Designing a minibinder against an Acinetobacter OprD family porin

The target was an OprD family porin from the Acinetobacter calcoaceticus/baumannii complex.

Target sequence: MSPDVQASYYFTQLKDTYDQHYLGGKVTKSFGKGKFTSDLRYFNSYDLGQALVGSISNQMYTSSFSYQLKHHLFNVGYQKVDGSEALPYLKGAGPYTPTTVMVSYFSLPHESTWWLRYDYNFAGLGLPGLVLSNKYLHGFNARIAGNSAEKKEWEGDTELAYTM

Starting binder sequence: EPSYFAFFLKRRGGDIVFDFVAIDGDDAEFFRELDREARQNRFRSVREVRRFLRRRRRRYPDYDDIFDIVDFALDIFDAFF

Structure prediction before any mutation:
């Protein structure tokens, strides 16, 4: 079976605020008894017009690598914000990053983030529709405007989702 | 219409966030009320989340299965975080 290759480009513009270009690539390929996925994403954001939320010059890239074996998903990744401002985004828009969580987006200025994730699909134990996800994220090197001290953050997430 | 629910336990620093996603279906009001009440709390430990859940289980006796599932997820969360 040939690898599944997906590429995406999105452009978002908020008048007098910012432009954002998104470029994404995902490759899924059989590897051993499972499937390996590489998911790379890039964001380039800059202010335009009247710059109503201020000057923006921000690049962010995300690397995510997954291995699906039967009902198990193993995932690791890394994300880097290159810029003196946080990544701009529209509230309520779907997450385009693997780091988007309920409390933090791990996209502070200069922030580097790595994470580990494990999912189990309970169809493997006779409970289709039920998925458990555990994720640990660690962000470092974040520097917020007006404060040169490094900020570190971590988050542990447990999600249980059921679809009928 | 298919029913969906999810809940999230997140720890960052000394705080725990406990959220439910509202679902469409027969139980939507229950999930919305539970989520609203959880968001009004600041949980600092798993013990506080368990106490909150025990009080809510008594008020909603017809939802024991849901509370059992939430307790299972909380056990997993507590073991790792």
């Amino acid at each position: 079976m040939s690898p599944d290759v997906q590429a995406s480009y999105y452009f978002t513009q908020l008048k007098d605020t910012y432009d954002q270009h998104y470029l994404g690539g995902k490759v899924t390929k059989s590897f051993g008894k499972g499937k390996f996925t590489s998911d790379l994403r890039y964001f380039n954001s800059y202010d335009l017009g009247q710059a109503l939320v201020g000057s923006i010059s921000n690049q962010m890239y995300t690397s995510s690598f997954s291995y699906q074996l039967k009902h198990h998903l193993f995932n690791v990744g890394y994300q880097k914000v290159d810029g003196s401002e946080a990544l701009p985004y529209l509230k309520g828009a779907g997450p385009y990053t693997p780091t988007t969580v309920m409390v933090s987006y791990f996209s502070l200025p200069h922030e580097s983030t790595w994470w580990l994730r494990y999912d189990y699909n309970f169809a493997g134990l006779g409970l289709p529709g039920l998925v458990l996800s555990n994720k640990y994220l660690h962000g470092f090197n974040a520097r917020i405007a007006g404060n040169s001290a490094e900020k570190k953050e971590w988050e542990g997430d447990t999600e249980l989702a059921y679809t009928m | 219409e298919p029913s969906y629910f999810a809940f999230f336990l997140k720890r960052r620093g000394g705080d725990i966030v406990f959220d439910f996603v509202a679902i469409d279906g027969d139980d939507a009001e229950f999930f919305r009320e539970l989520d609203r009440e959880a968001r009004q709390n600041r949980f600092r430990s798993v013990r506080e989340v368990r106490r909150f859940l025990r009080r809510r289980r008594r008020r909603y006796p017809d939802y024991d299965d849901i509370f059992d599932i939430v307790d299972f997820a909380l056990d997993i969360f507590d073991a790792f975080f």

Every structure here, and every verdict on whether binding rose, fell or held steady, came from computation rather than measurement.

The first variant, phenylalanine 5 to tryptophan, showed no real change in predicted affinity. In the binder's first strand, Phe5 lay against the target's Tyr162 and made a backbone hydrogen bond with it. Trp5 did both as well, while the binder's Ser3 lost its packing against the target's Met164. The larger ring seemed to add nothing, and the starting sequence remained the best design so far.

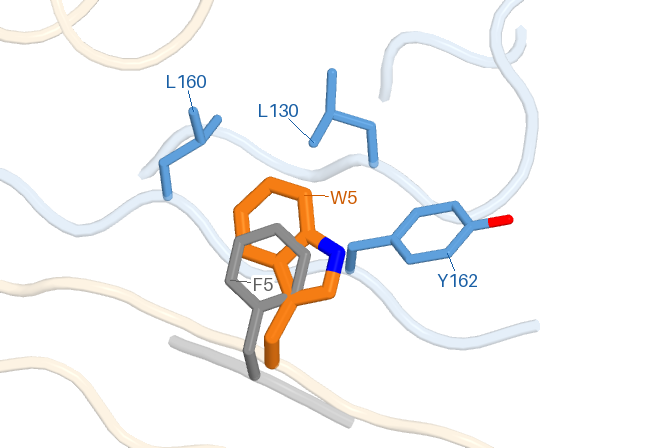
Phenylalanine 5 to tryptophan near the target's Leu130, Leu160 and Tyr162, with the old side chain gray, the new one orange and target residues blue. In every panel, a dashed line is a polar contact in that particular model; the text follows the consensus of the predictions, so the two can differ.

Next, isoleucine 69 to methionine was an affinity-enhancing change in the modelled complex. This position in the binder's third helix touched the target's Leu160 both before and after, so the contacts did not explain the gain. Perhaps the flexible, unbranched methionine settled more easily against the leucine. This became the best design so far.

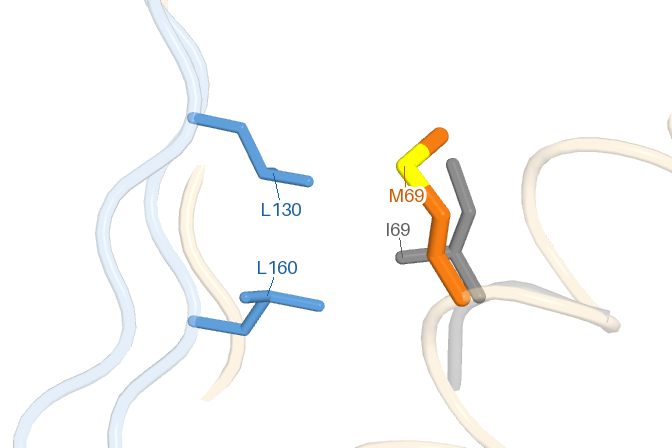
Isoleucine 69 to methionine, with the target's Leu130 and Leu160.

Given isoleucine 76 to valine, phenylalanine 80 to tyrosine and phenylalanine 81 to leucine, the binder was expected to bind far worse. In its third helix, Ile76 had rested on the target's Leu132 and Thr158, and Phe80 had only grazed Asn134. The binder's terminal Phe81 had covered the target's Asn134, Tyr136, Gly156 and Asp157. The variant could not be placed reliably on the target. Smaller side chains at 76 and 81 may have left this surface poorly filled, though no one substitution could be blamed. All were dropped.

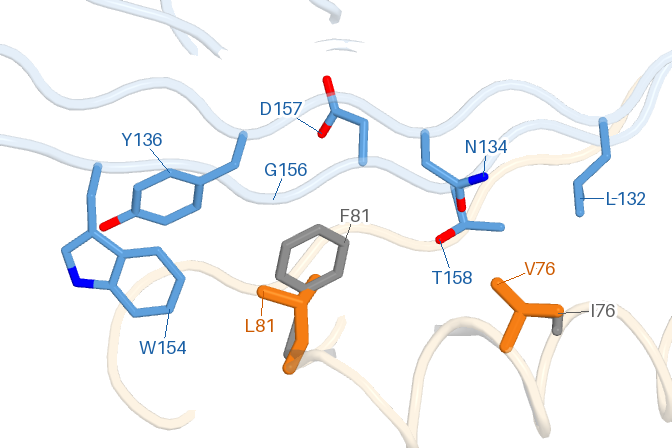
Phenylalanine 81 to leucine and isoleucine 76 to valine, with target residues including Leu132, Asn134, Tyr136 and Thr158.

The variant with alanine 6 to phenylalanine and arginine 11 to histidine was predicted to bind about as strongly as the best design so far. In the binder's first strand, Ala6 had touched the target's Ala161, while Arg11 lay on Trp154 and bonded to the backbone of Gly156. Now the binder shifted. Its Phe6 packed against the target's Leu160 and took over the backbone bond there from Phe7, its Ser3 and Tyr4 replaced Phe5 in bonding to the target's Tyr162, and His11 met the target's Val103 and Glu155. The strand had apparently slipped into an equally workable pairing. Neither substitution was kept.

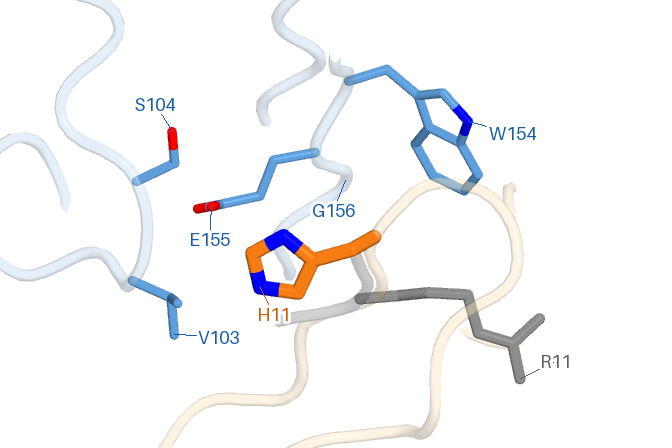
Arginine 11 to histidine, with target residues including Val103, Trp154, Glu155 and Gly156.

Phenylalanine 8 to arginine, phenylalanine 77 to tyrosine and phenylalanine 81 to lysine together appeared to impair predicted binding severely. The binder's Phe8, in the first strand, had leaned on the target's Glu159, and its Phe77, in the third helix, on Thr158. No trustworthy complex emerged. An arginine beside a glutamate might have looked attractive, but the variant also put a charged chain where Phe81 had offered a flat ring. It was discarded.

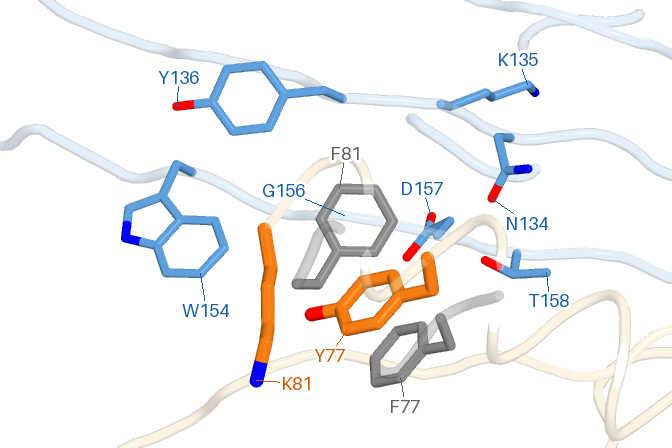
Phenylalanine 81 to lysine and phenylalanine 77 to tyrosine, with target residues including Asn134, Tyr136, Asp157 and Thr158.

With isoleucine 76 to phenylalanine and phenylalanine 77 to methionine, the binder's modelled grip was far weaker. These helix neighbors had shared the target's Thr158, with Ile76 also reaching Leu132, and after the substitutions their position on the target was uncertain. Both stayed hydrophobic, which suggested that shape mattered here too. The pair was not kept.

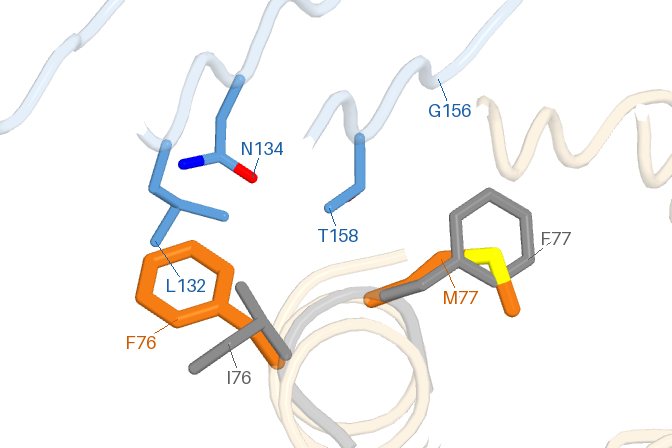
Isoleucine 76 to phenylalanine and phenylalanine 77 to methionine, with the target's Leu132, Asn134, Gly156 and Thr158.

Phenylalanine 7 to tyrosine with phenylalanine 72 to histidine brought a large loss in computed affinity. Phe7, in the binder's first strand, had packed against the target's Leu160 and bonded to its backbone. The binder's Phe72, in the third helix, had met the target's Phe122. No dependable binding arrangement was found. Each substitution brought polar atoms to a hydrophobic partner, where burying them could be costly, and both were dropped.

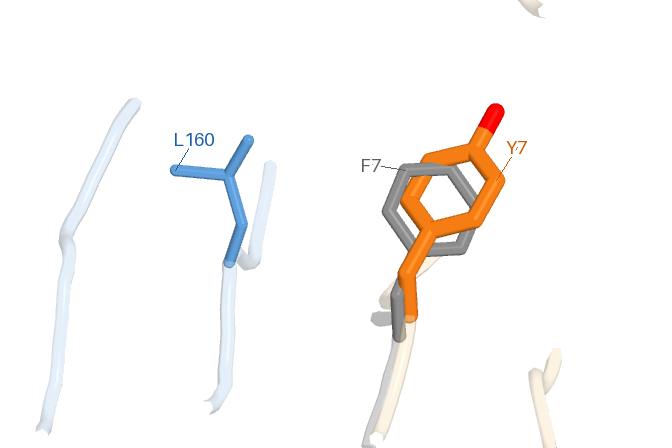
Phenylalanine 7 to tyrosine, with the target's Leu160.

Tyrosine 4 to glutamate with phenylalanine 81 to methionine was a strongly affinity-reducing change in the prediction. Tyr4, early in the binder's first strand, had rested on the target's Ala161, and Phe81 on the patch around Tyr136. The variant had no clear placement. Losing either ring could have been responsible, and neither substitution went forward.

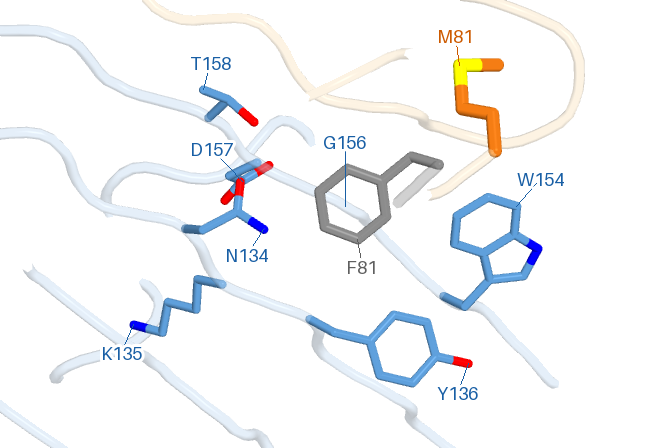
Phenylalanine 81 to methionine, laid onto the earlier design's pose, with target residues including Asn134, Tyr136, Gly156 and Asp157.

A binder given phenylalanine 5 to asparagine and methionine 69 to lysine was expected to bind much worse. Phe5 had lain on the target's Tyr162 and Met69 on its Leu160, and now the complex could not be modelled with confidence. A small amide and a charged amine were plausibly poor partners for that ring and that leucine. The variant was set aside.

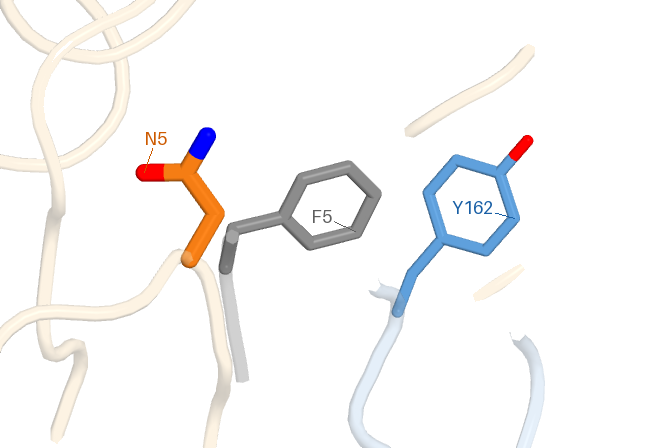
Phenylalanine 5 to asparagine, laid onto the earlier design's pose, with the target's Tyr162.

The variant with phenylalanine 81 to alanine alone was predicted to bind far less strongly. With the ring that covered the target's Asn134, Tyr136, Gly156 and Asp157 cut back to a methyl group, the binder had no reliable placement. This isolated Phe81 as a likely anchor, and it stayed. A need for its broad, flat surface would also fit the variants with leucine, lysine and methionine there, although those carried other substitutions.

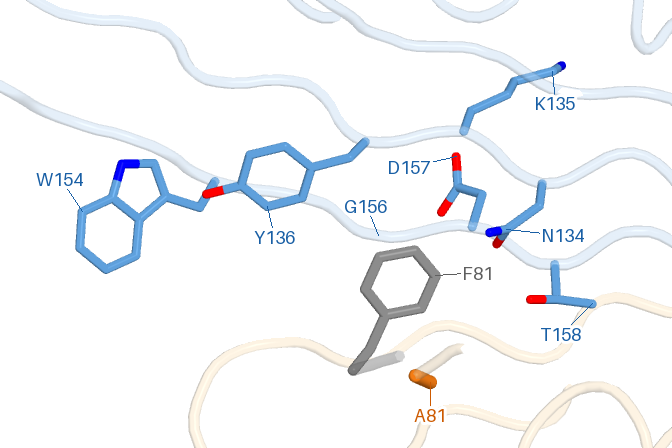
Phenylalanine 81 to alanine, with target residues including Asn134, Tyr136, Gly156 and Asp157.

Phenylalanine 7 to glycine with arginine 12 to glutamine appeared to impair modelled binding greatly. Gly7 kept the backbone bond to the target's Leu160 but had no side chain to lay against it. Arg12, at the far end of the binder's first strand, had touched the target's Val103, hydrogen-bonded to Ser104 and formed a salt bridge with Glu153. Gln12 merely brushed Trp154 and Glu155 on the target. The lost charge, the lost packing and glycine's poor fit to strands could all have contributed, despite a new contact between the binder's Met69 and the target's Leu130. The pair was dropped.

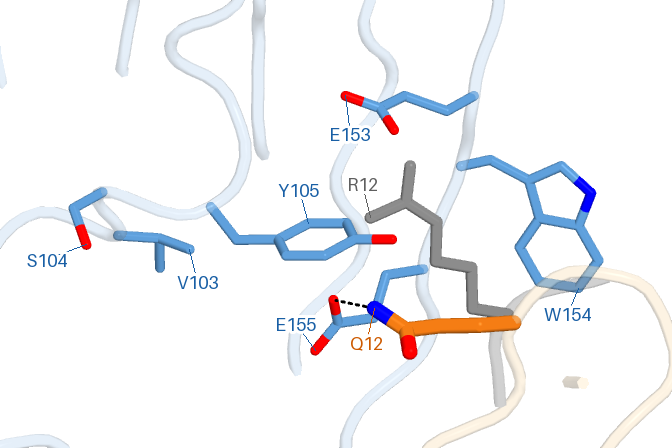
Arginine 12 to glutamine, with target residues including Val103, Ser104, Glu153 and Glu155.

The form with phenylalanine 7 to isoleucine and lysine 10 to arginine was computed to grip the target more tightly. Ile7 kept the backbone bond to the target's Leu160, though without the ring's packing in this model. Along the same strand, Lys10 had bonded to the backbone of the target's Val101 and touched Val103 and Asp157, whereas Arg10 lay against Glu155 and Asp157. Isoleucine suits strands and arginine suits acidic neighbors, but the credit could not be divided. This became the best design so far.

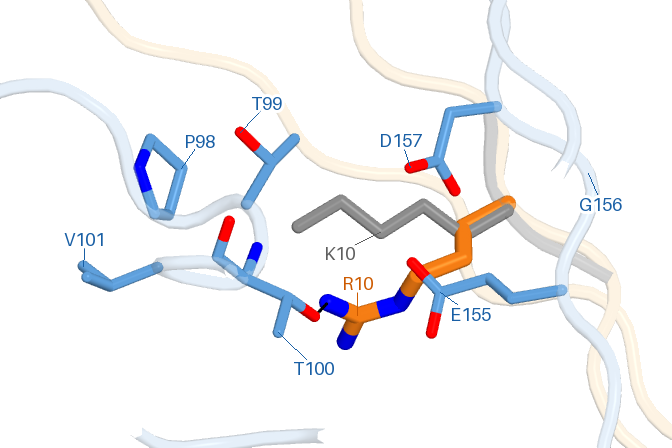
Lysine 10 to arginine, with target residues including Val101, Glu155 and Asp157.

Tyrosine 4 to lysine, leucine 9 to phenylalanine and arginine 10 to histidine, all in the binder's first strand, produced a loss in predicted affinity. Lys4 kept Tyr4's contact with the target's Thr163 but not with Ala161, and Phe9 preserved the backbone bond to Thr158. His10 left the target's Glu155 for Met102 and Val103, while hydrogen-bonding to Asp157. The binder's Pro2 now touched the target's Met164, but its Ser3 lost the backbone bond there. Weaker strand pairing or less charge at position 10 may have been the cost. None was kept.

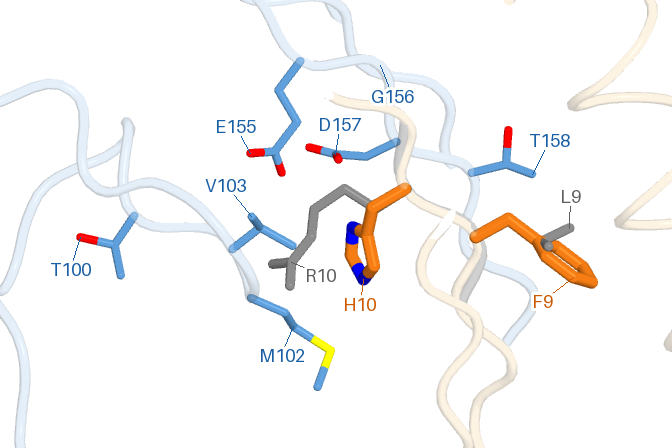
Arginine 10 to histidine and leucine 9 to phenylalanine, with target residues including Met102, Val103, Asp157 and Thr158.

Isoleucine 7 to phenylalanine, arginine 10 to lysine and phenylalanine 80 to leucine made a roughly affinity-neutral combination in the model. Phe7 packed on the target's Leu160 again, Lys10 touched Glu155 and Asp157 as the arginine had, and Leu80 sat more closely against the target's Asn134. Since this undid the previous gain's substitutions at no clear cost, either Leu80 compensated or their advantage was modest. The best design so far stood.

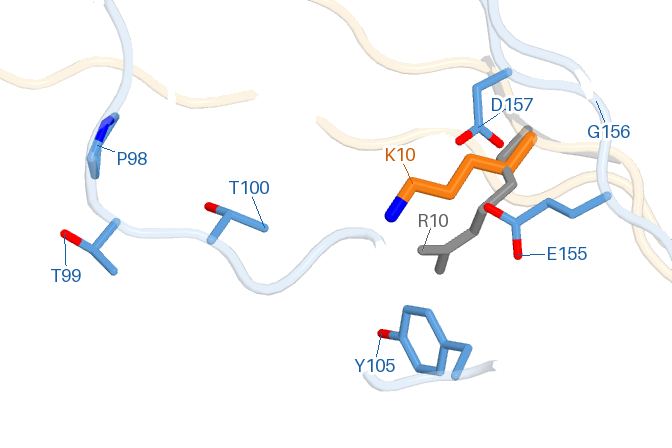
Arginine 10 to lysine, with target residues including Glu155, Gly156 and Asp157.

Given serine 3 to aspartate, valine 17 to serine and phenylalanine 20 to leucine, the binder was expected to bind better. Asp3, in the loop before the first strand, kept the backbone bond to the target's Met164. Positions 17 and 20, in the binder's second strand, had no consistent target contact before or after. Elsewhere, the binder's Arg10 gained a salt bridge with the target's Asp157, and its Tyr4 came off the target's Ala161. The benefit may have been indirect, and no single substitution could claim it. This became the best design so far.

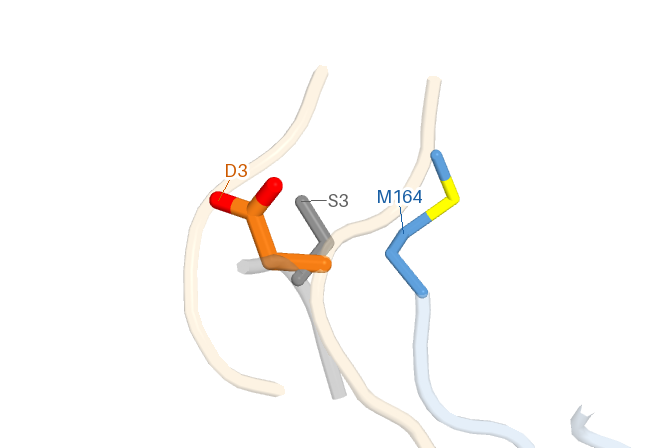
Serine 3 to aspartate, with the target's Met164.

On this new background, phenylalanine 5 to tryptophan was predicted to bind about as strongly. Trp5 kept the packing and backbone bond with the target's Tyr162 and also reached Leu130 and Leu160. However, the binder's Ile7, which had come to pack on the target's Leu160, lost that contact, and its Arg10 lost the salt bridge to the target's Asp157. The gains and losses may have cancelled, and Phe5 stayed.

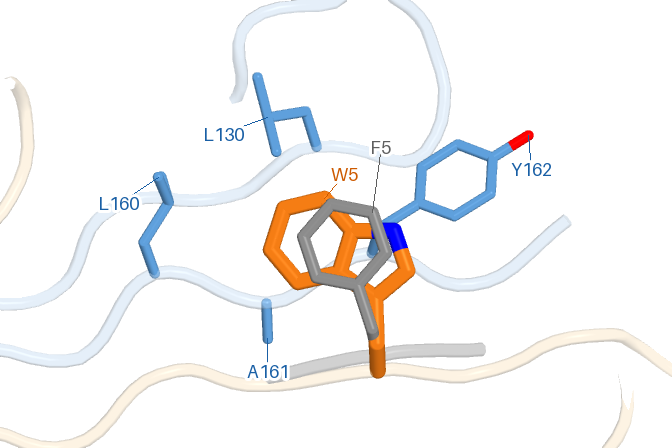
Phenylalanine 5 to tryptophan, with the target's Leu130, Leu160, Ala161 and Tyr162.

The overall best design thus carried Asp3, Ile7, Arg10, Ser17, Leu20 and Met69. It was predicted to bind far better than the starting design, with a confidently modelled interface.

Final binder sequence: EPDYFAIFLRRRGGDISFDLVAIDGDDAEFFRELDREARQNRFRSVREVRRFLRRRRRRYPDYDDIFDMVDFALDIFDAFF

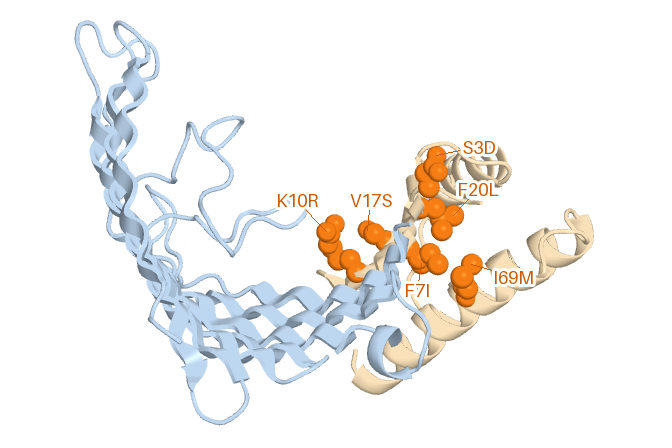
The whole final complex, with the target pale blue, the binder pale orange and the side chains that differ from the start as orange spheres.

What did this target want? The predictions favored a binder strand paired along the target's edge, with backbone bonds from binder positions 3, 5, 7, 9 and 11 to the target's Met164, Tyr162, Leu160, Thr158 and Gly156. On that strand they favored an aromatic ring at 5, isoleucine or phenylalanine at 7, and positive side chains at 10 and 12, facing the target's Glu153, Glu155 and Asp157.

They also favored a hydrophobic helix face, with the binder's Phe72, Ala73, Ile76 and Phe77 against the target's Phe122, Leu160, Leu132 and Thr158. Methionine was preferred at binder position 69, although it made no steady target contact in the final model. The clearest single requirement was the binder's Phe81, spread over the target's Asn134 to Tyr136, Gly156 and Asp157. The predictions argued against shrinking that ring and, less certainly because the substitutions came in groups, against replacing Tyr4 with a charged residue, reshaping 76 and 77, losing the charges at 10 and 12, or putting polar groups at the binder's hydrophobic contacts.